User: How does a binder cover a mostly helical surface where greasy side chains sit among polar and charged ones? The target is an archaeal DUF59 domain-containing protein, and the starting design is an 85-residue helical minibinder.

Target: MATSEQTLQKIKETPYPRPLYAIAIEIKADWKNPSIHAVPYLDVLAVLPSIDSQYGLDSGSTIVVYFLSNALTWRGETARRIKEELNKMLKEVGEIDRVSTSVY

Starting binder: SSPLSEEEERLMRELYEILAEAAAEAGDPDGITPEDVRRLLREMRKLMGASSGVSFLRAVVTHARTNPELREFLRELARFLREAQ

Predicted complex (target, then binder):
């Protein structure tokens, strides 16, 4: 049992919603040779707390969309699970925005 | 011996100072040591592969200055690694 496996297990055990930087660590650990087109967005995810955060002119949700659009070649059980997790976050941000708009 | 570059040493020291101040503010009696930070960064490099480097460390330090959740995450991971030895 390597310390890296213990570290990844602790990160995986973080309750949803996990901070984006924790998710990014797991992505980098699983996707050993990420597409060069995904790397810039993955590096930004690695320093964002949430999908609602700002990175320059882009929201965290925009960075997540860019990452996912460039991660089509990332495959496997971990990839499937994390893509589902990120898509769930995107859906919830859209649902929150629709609810907020209807209240005002 | 091939020590860390001046920039890497400065960034590691700055991260240590950021996390140590956060531990003090949280009332953490065990605190954070420079060795905790070195161990944390070694583990991050193993998990992230060769792509982790000075630019990643620079980004982490930059964002840790203003992001309390990132500071707490890094402190918790450093403590976990200390206890896992």
């Amino acid at each position: 049992m390597a310390t890296s496996e213990q570290t990844l297990q602790k990160i995986k055990e973080t309750p949803y919603p996990r901070p984006l930087y924790a998710i990014a660590i797991e992505i980098k650990a699983d996707w050993k040779n990420p597409s060069i087109h995904a790397v810039p967005y993955l590096d930004v995810l690695a320093v964002l707390p949430s999908i609602d955060s700002q990175y320059g002119l882009d929201s965290g949700s925009t960075i997540v969309v860019y990452f996912l659009s460039n991660a089509l070649t990332w495959r496997g059980e971990t990839a499937r699970r994390i893509k589902e997790e990120l898509n769930k976050m995107l859906k919830e941000v859209g649902e929150i925005d629709r609810v907020s708009t209807s209240v005002y | 011996s091939s020590p860390l570059s001046e920039e890497e040493e400065r960034l590691m020291r700055e991260l240590y100072e950021i996390l140590a101040e956060a531990a003090a503010e949280a009332g953490d009696p065990d605190g954070i040591t420079p060795e905790d930070v070195r161990r944390l960064l070694r583990e991050m490099r193993k998990l992230m592969g060769a792509s982790s480097g000075v630019s990643f460390l620079r980004a982490v330090v930059t964002h840790a200055r203003t992001n309390p959740e990132l500071r707490e995450f890094l402190r918790e991971l450093a403590r976990f690694l200390r206890e896992a030895q």

Reply: It has to bury the greasy groups without stranding polar ones, which need a partner when they lose their water. Every structure and binding effect here is inferred by computation, not measured. Each mutant carries one substitution in the binder and is compared with the parent, meaning the best design so far.

User: Is the Val60Ile mutant a poorer binder than the parent?

Reply: No, it is predicted to be equivalent. Val60, in the binder's third helix, only grazes target Val47, and isoleucine finds no steady contact. The extra carbon apparently has nothing useful to reach, and the parent stays.

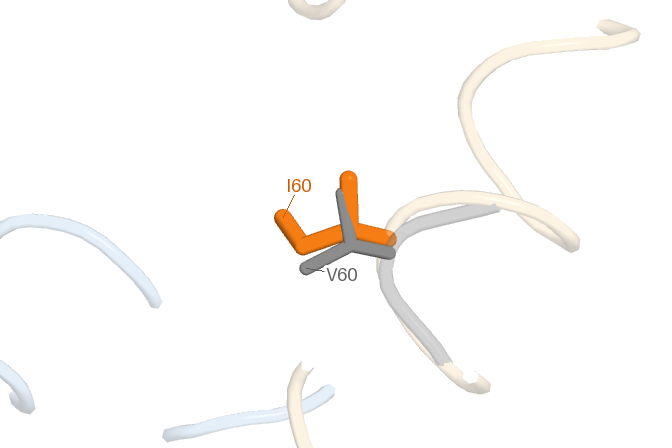
Val60Ile, with the old binder overlaid on the new pose and no target residue near enough to draw; close-ups show old side chains in gray, new ones in orange and target residues in blue. Each close-up shows one of several predicted models, with close polar atoms joined by dashes; the text goes by what most predictions agree on, which may be fewer bonds.

User: Which way does Leu77Trp shift affinity?

Reply: Neither way; predicted affinity is about unchanged. Leu77, in the fourth helix, brushes target Thr7. The mutant's pose is uncertain, so there is no telling how the much larger indole is accommodated. Leucine stays.

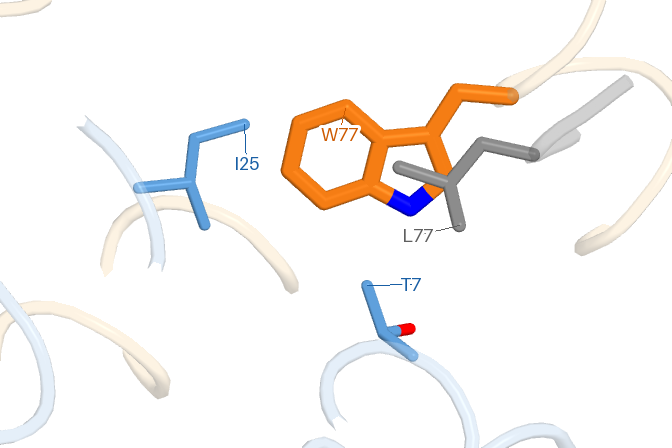
Leu77Trp with target Thr7 and Ile25.

User: Would Glu69Asn make binding worse or better?

Reply: Neither, by prediction. Glu69, in the fourth helix, hydrogen-bonds to target Tyr21 through its backbone. A shorter, neutral side chain could leave that bond intact, though the mutant cannot be placed reliably enough to confirm it. The parent is unchanged.

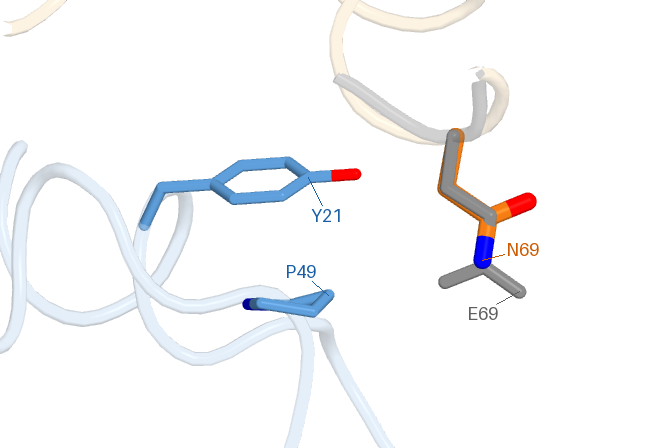
Glu69Asn overlaid on the parent's pose, with target Tyr21 and Pro49.

User: Were the binder to carry Lys46Tyr, how would it fare?

Reply: It is expected to be on par with the parent. In the second helix, Lys46 just reaches target Ser4. Tyrosine settles against that serine, but binder Leu47 loses its own contact with it. The gain and loss may cancel, and lysine stays.

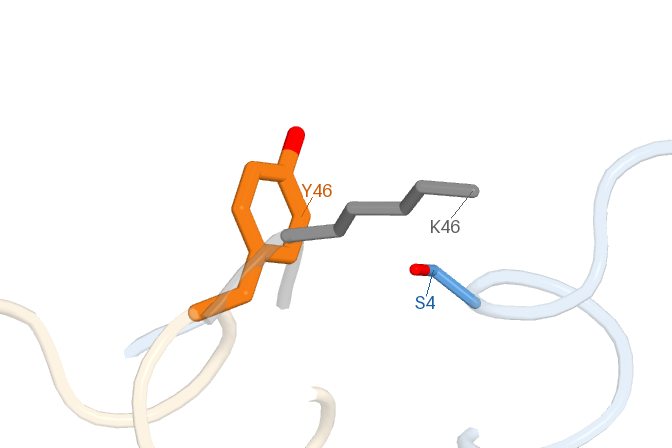
Lys46Tyr with target Ser4.

User: What happens to binding with Phe73Leu?

Reply: Predicted binding gets weaker. Phe73, in the fourth helix, rests against target Tyr21, Ala22 and Ile25, a hydrophobic patch suited to a broad ring. The mutant has no dependable pose, but leucine probably covers less of that patch. Phenylalanine stays.

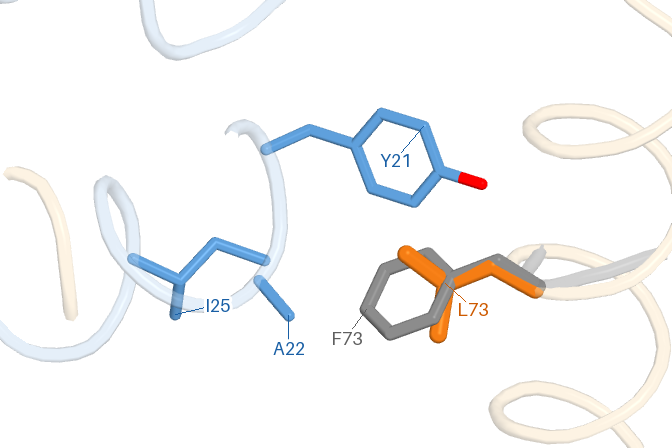
Phe73Leu overlaid on the parent's pose, with target Tyr21, Ala22 and Ile25.

User: Is Met44Leu tolerated without loss of affinity?

Reply: Yes, and predicted affinity even improves. Met44, in the second helix, lies against target Ile25, which leucine touches only lightly. Binder Phe56 now meets Ile25, while binder Glu43 loses its packing against target Ser4 and Thr7. The shorter, branched side chain may let the phenyl ring settle onto the hydrophobic patch. This mutant becomes the parent.

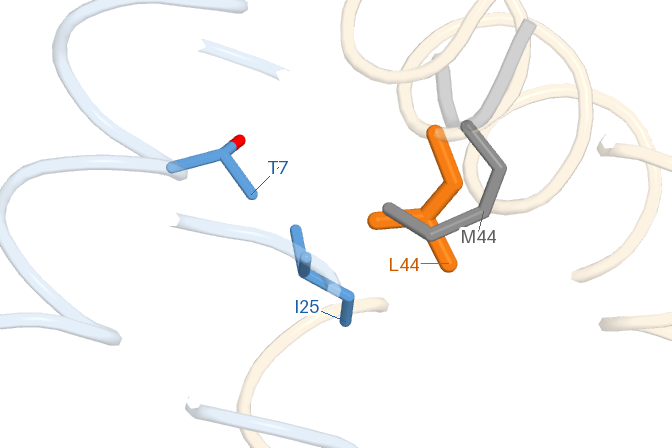
Met44Leu with target Thr7 and Ile25.

User: Is the Phe80Arg mutant a poorer binder than this parent?

Reply: Yes, it is predicted to be much poorer. Phe80, in the fourth helix, lies against target Gln6 and Lys10, whose side chains have hydrocarbon stems beneath their polar tips. Arginine gives up the ring and may bring positive charge near the lysine, although its placement is unresolved. It is not kept.

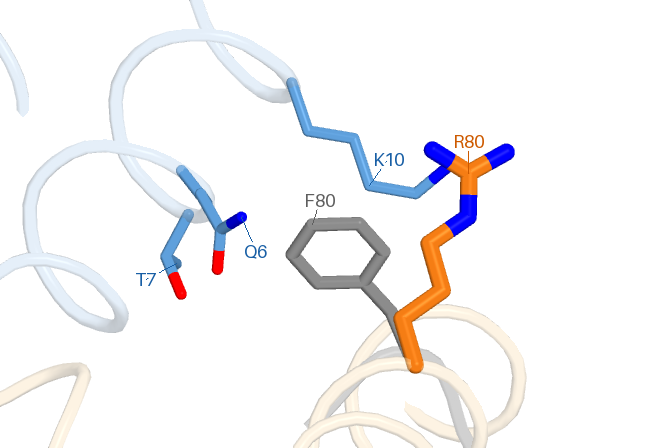
Phe80Arg overlaid on the parent's pose, with target Gln6, Thr7 and Lys10.

User: In which direction does Phe56Lys move affinity?

Reply: Downward; predicted affinity drops sharply. From the third helix, Phe56 covers target Ile25 and Ala46. The mutant's pose is unreliable, but a charged amine is a poor replacement against these nonpolar residues, since burying it costs water with nothing in return. Phenylalanine stays.

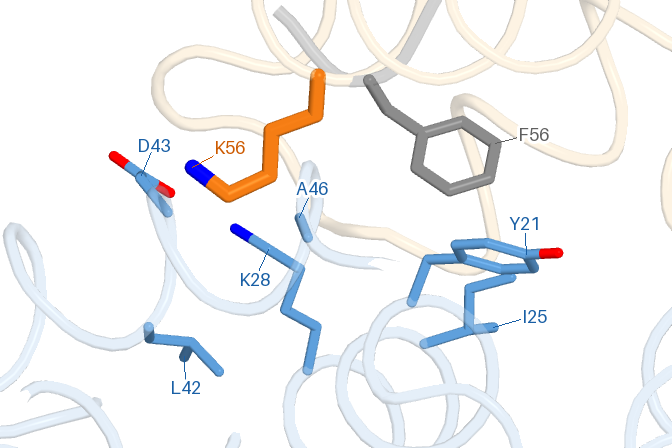
Phe56Lys overlaid on the parent's pose, with target residues including Ile25, Lys28 and Ala46.

User: Would Phe80Gln make the binder worse or better?

Reply: Much worse, the prediction says. The ring against target Gln6 and Lys10 gives way to an amide with no clear placement. Glutamine is neutral, so charge repulsion cannot be the whole story at this position; losing the ring is the likelier common cause. The parent stands.

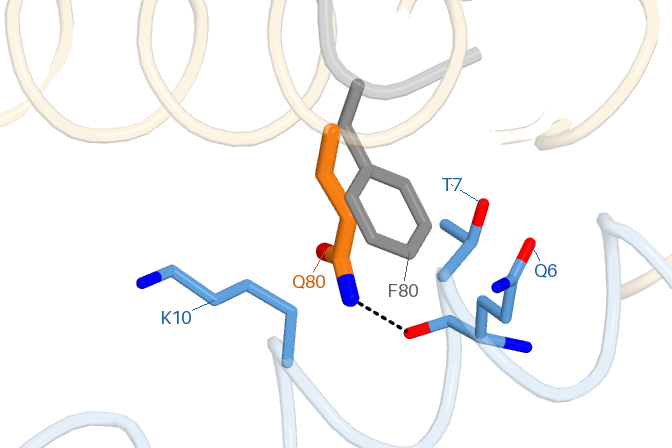
Phe80Gln with target Gln6, Thr7 and Lys10.

User: How would a binder with Phe80Leu compare with the parent?

Reply: It is expected to be worse, though less severely than with arginine or glutamine. Its pose is also uncertain. Leucine may preserve some nonpolar contact with target Gln6 and Lys10, but it lacks a flat face to lay along them. Phe80 remains.

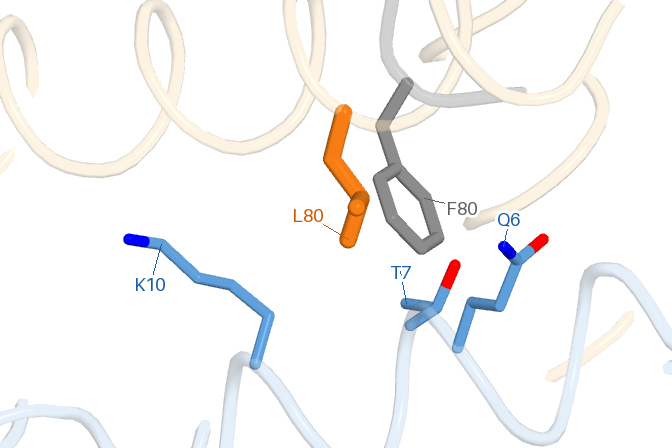
Phe80Leu with target Gln6, Thr7 and Lys10.

User: What happens if we go with Leu47Gln?

Reply: Modelled binding weakens. Leu47, in the binder's second helix, nestles against target Ser4, Thr7 and Leu8. No trustworthy pose emerges for glutamine, which is similar in size but presumably pays to bury its amide beside the target's leucine. The substitution is dropped.

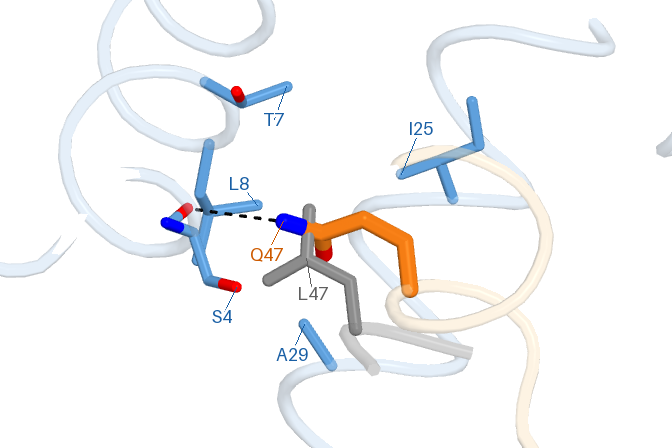
Leu47Gln with target residues including Ser4, Thr7 and Leu8.

User: Is Leu77Phe tolerated without loss of affinity?

Reply: No, much of the predicted affinity is lost. In this parent, Leu77 leans on target Lys10, while the mutant cannot be positioned with confidence. Bulk alone is an unconvincing explanation, since the larger tryptophan is about neutral in the starting design, albeit with different neighbours. Leucine stays.

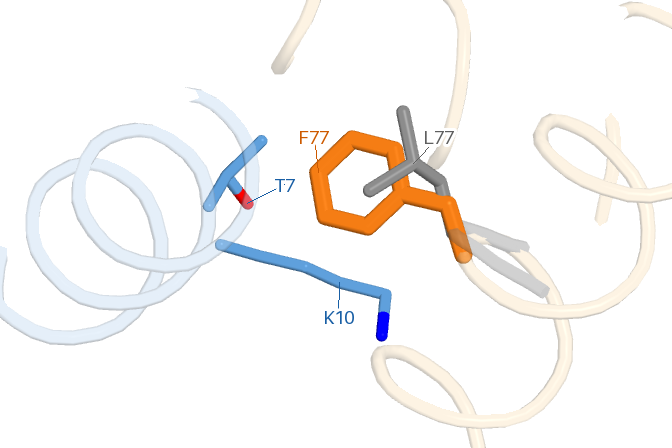
Leu77Phe overlaid on the parent's pose, with target Thr7 and Lys10.

User: Is the Glu43Tyr mutant a poorer binder than the parent?

Reply: Yes, far poorer in the prediction. Glu43, in the second helix, touches target Thr3 and hydrogen-bonds to Ser4. These lie at the start of a target helix, where a carboxylate suits the exposed backbone amides and positive helix dipole. Tyrosine probably cannot reproduce this, though its pose is undetermined. Glutamate stays.

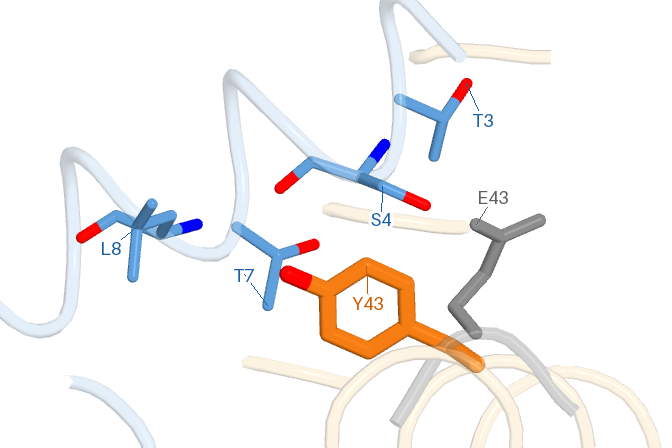
Glu43Tyr overlaid on the parent's pose, with target Thr3, Ser4, Thr7 and Leu8.

User: Which way does Leu77Ile shift affinity?

Reply: Downward; affinity is predicted to drop. Leucine's contact with target Lys10 is replaced by an ill-defined pose. Isoleucine branches closer to the backbone and suits helices somewhat less, which could matter, but the contacts do not explain the pattern across this position's substitutions. The parent stands.

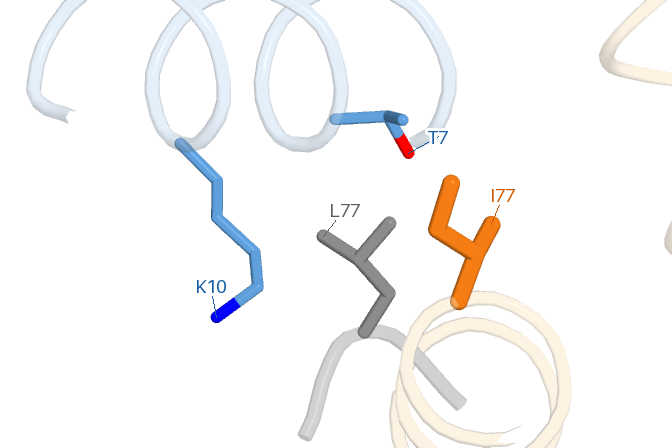
Leu77Ile with target Thr7 and Lys10.

User: Would Tyr16Glu make binding worse or better?

Reply: Far better, by prediction. Position 16 is in the binder's first helix, and neither residue makes steady contact with the target. Elsewhere, binder Phe56 gains contact with target Lys28. The effect is presumably indirect, perhaps through helix packing or overall charge, and the contacts do not account for its size. This mutant becomes the parent.

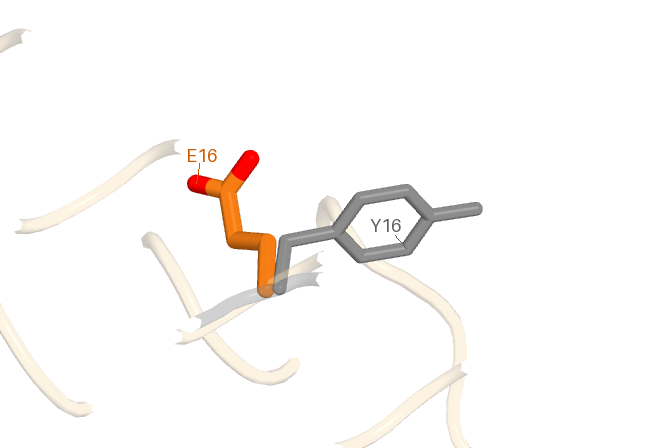
Tyr16Glu, with the old binder overlaid on the new pose and no target residue near enough to draw.

User: Were the binder to carry Leu47Trp, how would it fare?

Reply: It is expected to be much worse than the parent. Binder Leu47 fits against target Ser4, Thr7 and Leu8, and its backbone now hydrogen-bonds to target Lys32. Tryptophan yields no reliable pose and may simply be too large. Together with glutamine, it suggests that this spot needs both nonpolar character and modest size. Leucine stays.

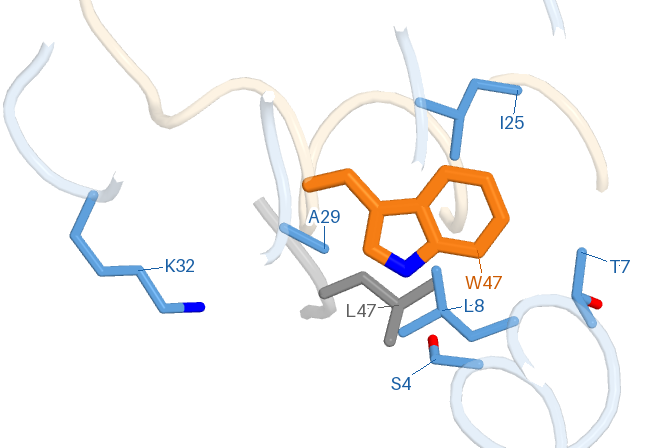
Leu47Trp with target residues including Ser4, Thr7, Leu8 and Lys32.

User: What does His63Phe do to binding?

Reply: Predicted binding gets much weaker. His63, in the third helix, sits against target Val47 and Tyr55, and phenylalanine touches the same residues. The contacts therefore do not explain the loss, although histidine's smaller, polar ring may suit the surroundings better. Histidine stays.

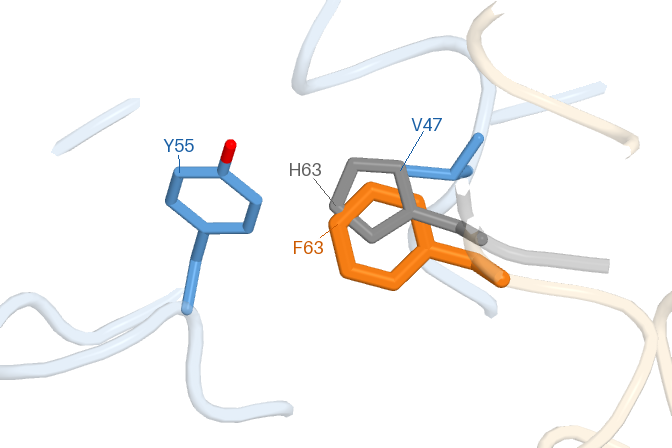
His63Phe with target Val47 and Tyr55.

User: Is Phe80Tyr tolerated without loss of affinity?

Reply: Yes, predicted affinity is about unchanged. Tyrosine lies against target Gln6 and Lys10 just as phenylalanine does. Of the replacements tried here, only this aromatic one holds level, which suggests that the ring is what matters. The hydroxyl brings no clear gain, so the parent stays.

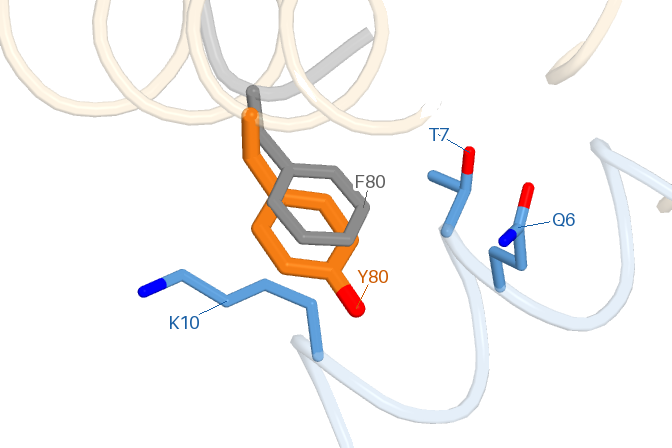
Phe80Tyr with target Gln6, Thr7 and Lys10.

User: Is the Gly53His mutant a poorer binder than the parent?

Reply: No, it is predicted to be a better one. Neither residue at this third-helix position touches the target steadily. Nearby, binder Ser55 gains a hydrogen bond to target Lys28, while binder Met48 loses contact with target Ile25. Replacing a flexible glycine may steady the helix and position the serine. This mutant becomes the parent.

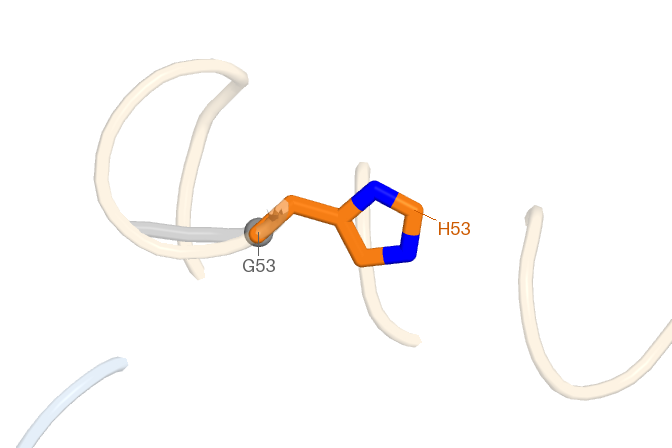
Gly53His, with no target residue near enough to draw.

User: Which design is best overall?

Reply: The one combining Met44Leu, Tyr16Glu and Gly53His. It is predicted to bind far better than the starting design, and its interface is modelled with confidence.

Final binder: SSPLSEEEERLMRELEEILAEAAAEAGDPDGITPEDVRRLLRELRKLMGASSHVSFLRAVVTHARTNPELREFLRELARFLREAQ

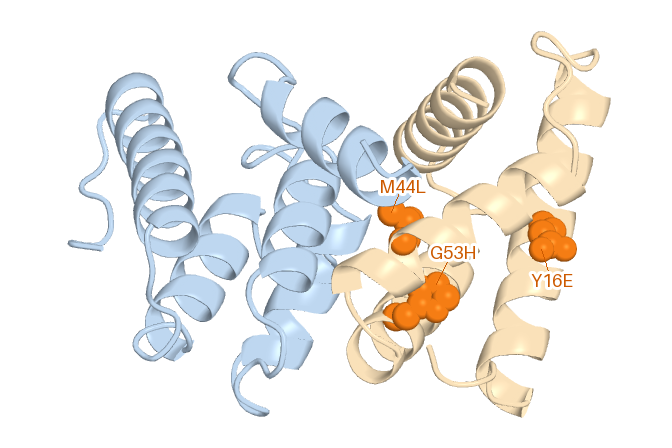
The final complex, with the target in pale blue, the binder in pale orange and the side chains changed by Tyr16Glu, Met44Leu and Gly53His as orange spheres.

User: So what does this target want from a binder?

Reply: The predictions favor a hydrophobic centre with well-placed polar groups around it. Binder Phe73 covers target Tyr21, Ala22 and Ile25, while binder Phe56 spans target Ile25, Lys28 and Ala46. Both are best left as rings, with leucine preferred over methionine at binder position 44, which also meets Ile25 in the final model.

Along the target's first helix, the predictions favor glutamate at binder position 43 for Thr3 and Ser4, and leucine at 47 for Ser4, Thr7 and Leu8. Binder position 80 wants phenylalanine or tyrosine against Gln6 and Lys10. Leucine is the safe choice at 77, where it finally contacts target Ile11.

Elsewhere, histidine is favored at binder position 63, against target Val47 and Tyr55. Binder Ser55 hydrogen-bonds to target Lys28 and Asp43, though no substitution tests it directly. Glutamate at 16 and histidine at 53 help without steady contact, so positions off the interface deserve attention too.

The predictions argue against polar or charged replacements at binder positions 47, 56 and 80, and against trading the ring for leucine at 73 or 80. They also disfavor isoleucine at 77 and added aromatic bulk in the form of tyrosine at 43, tryptophan at 47, or phenylalanine at 63 or 77.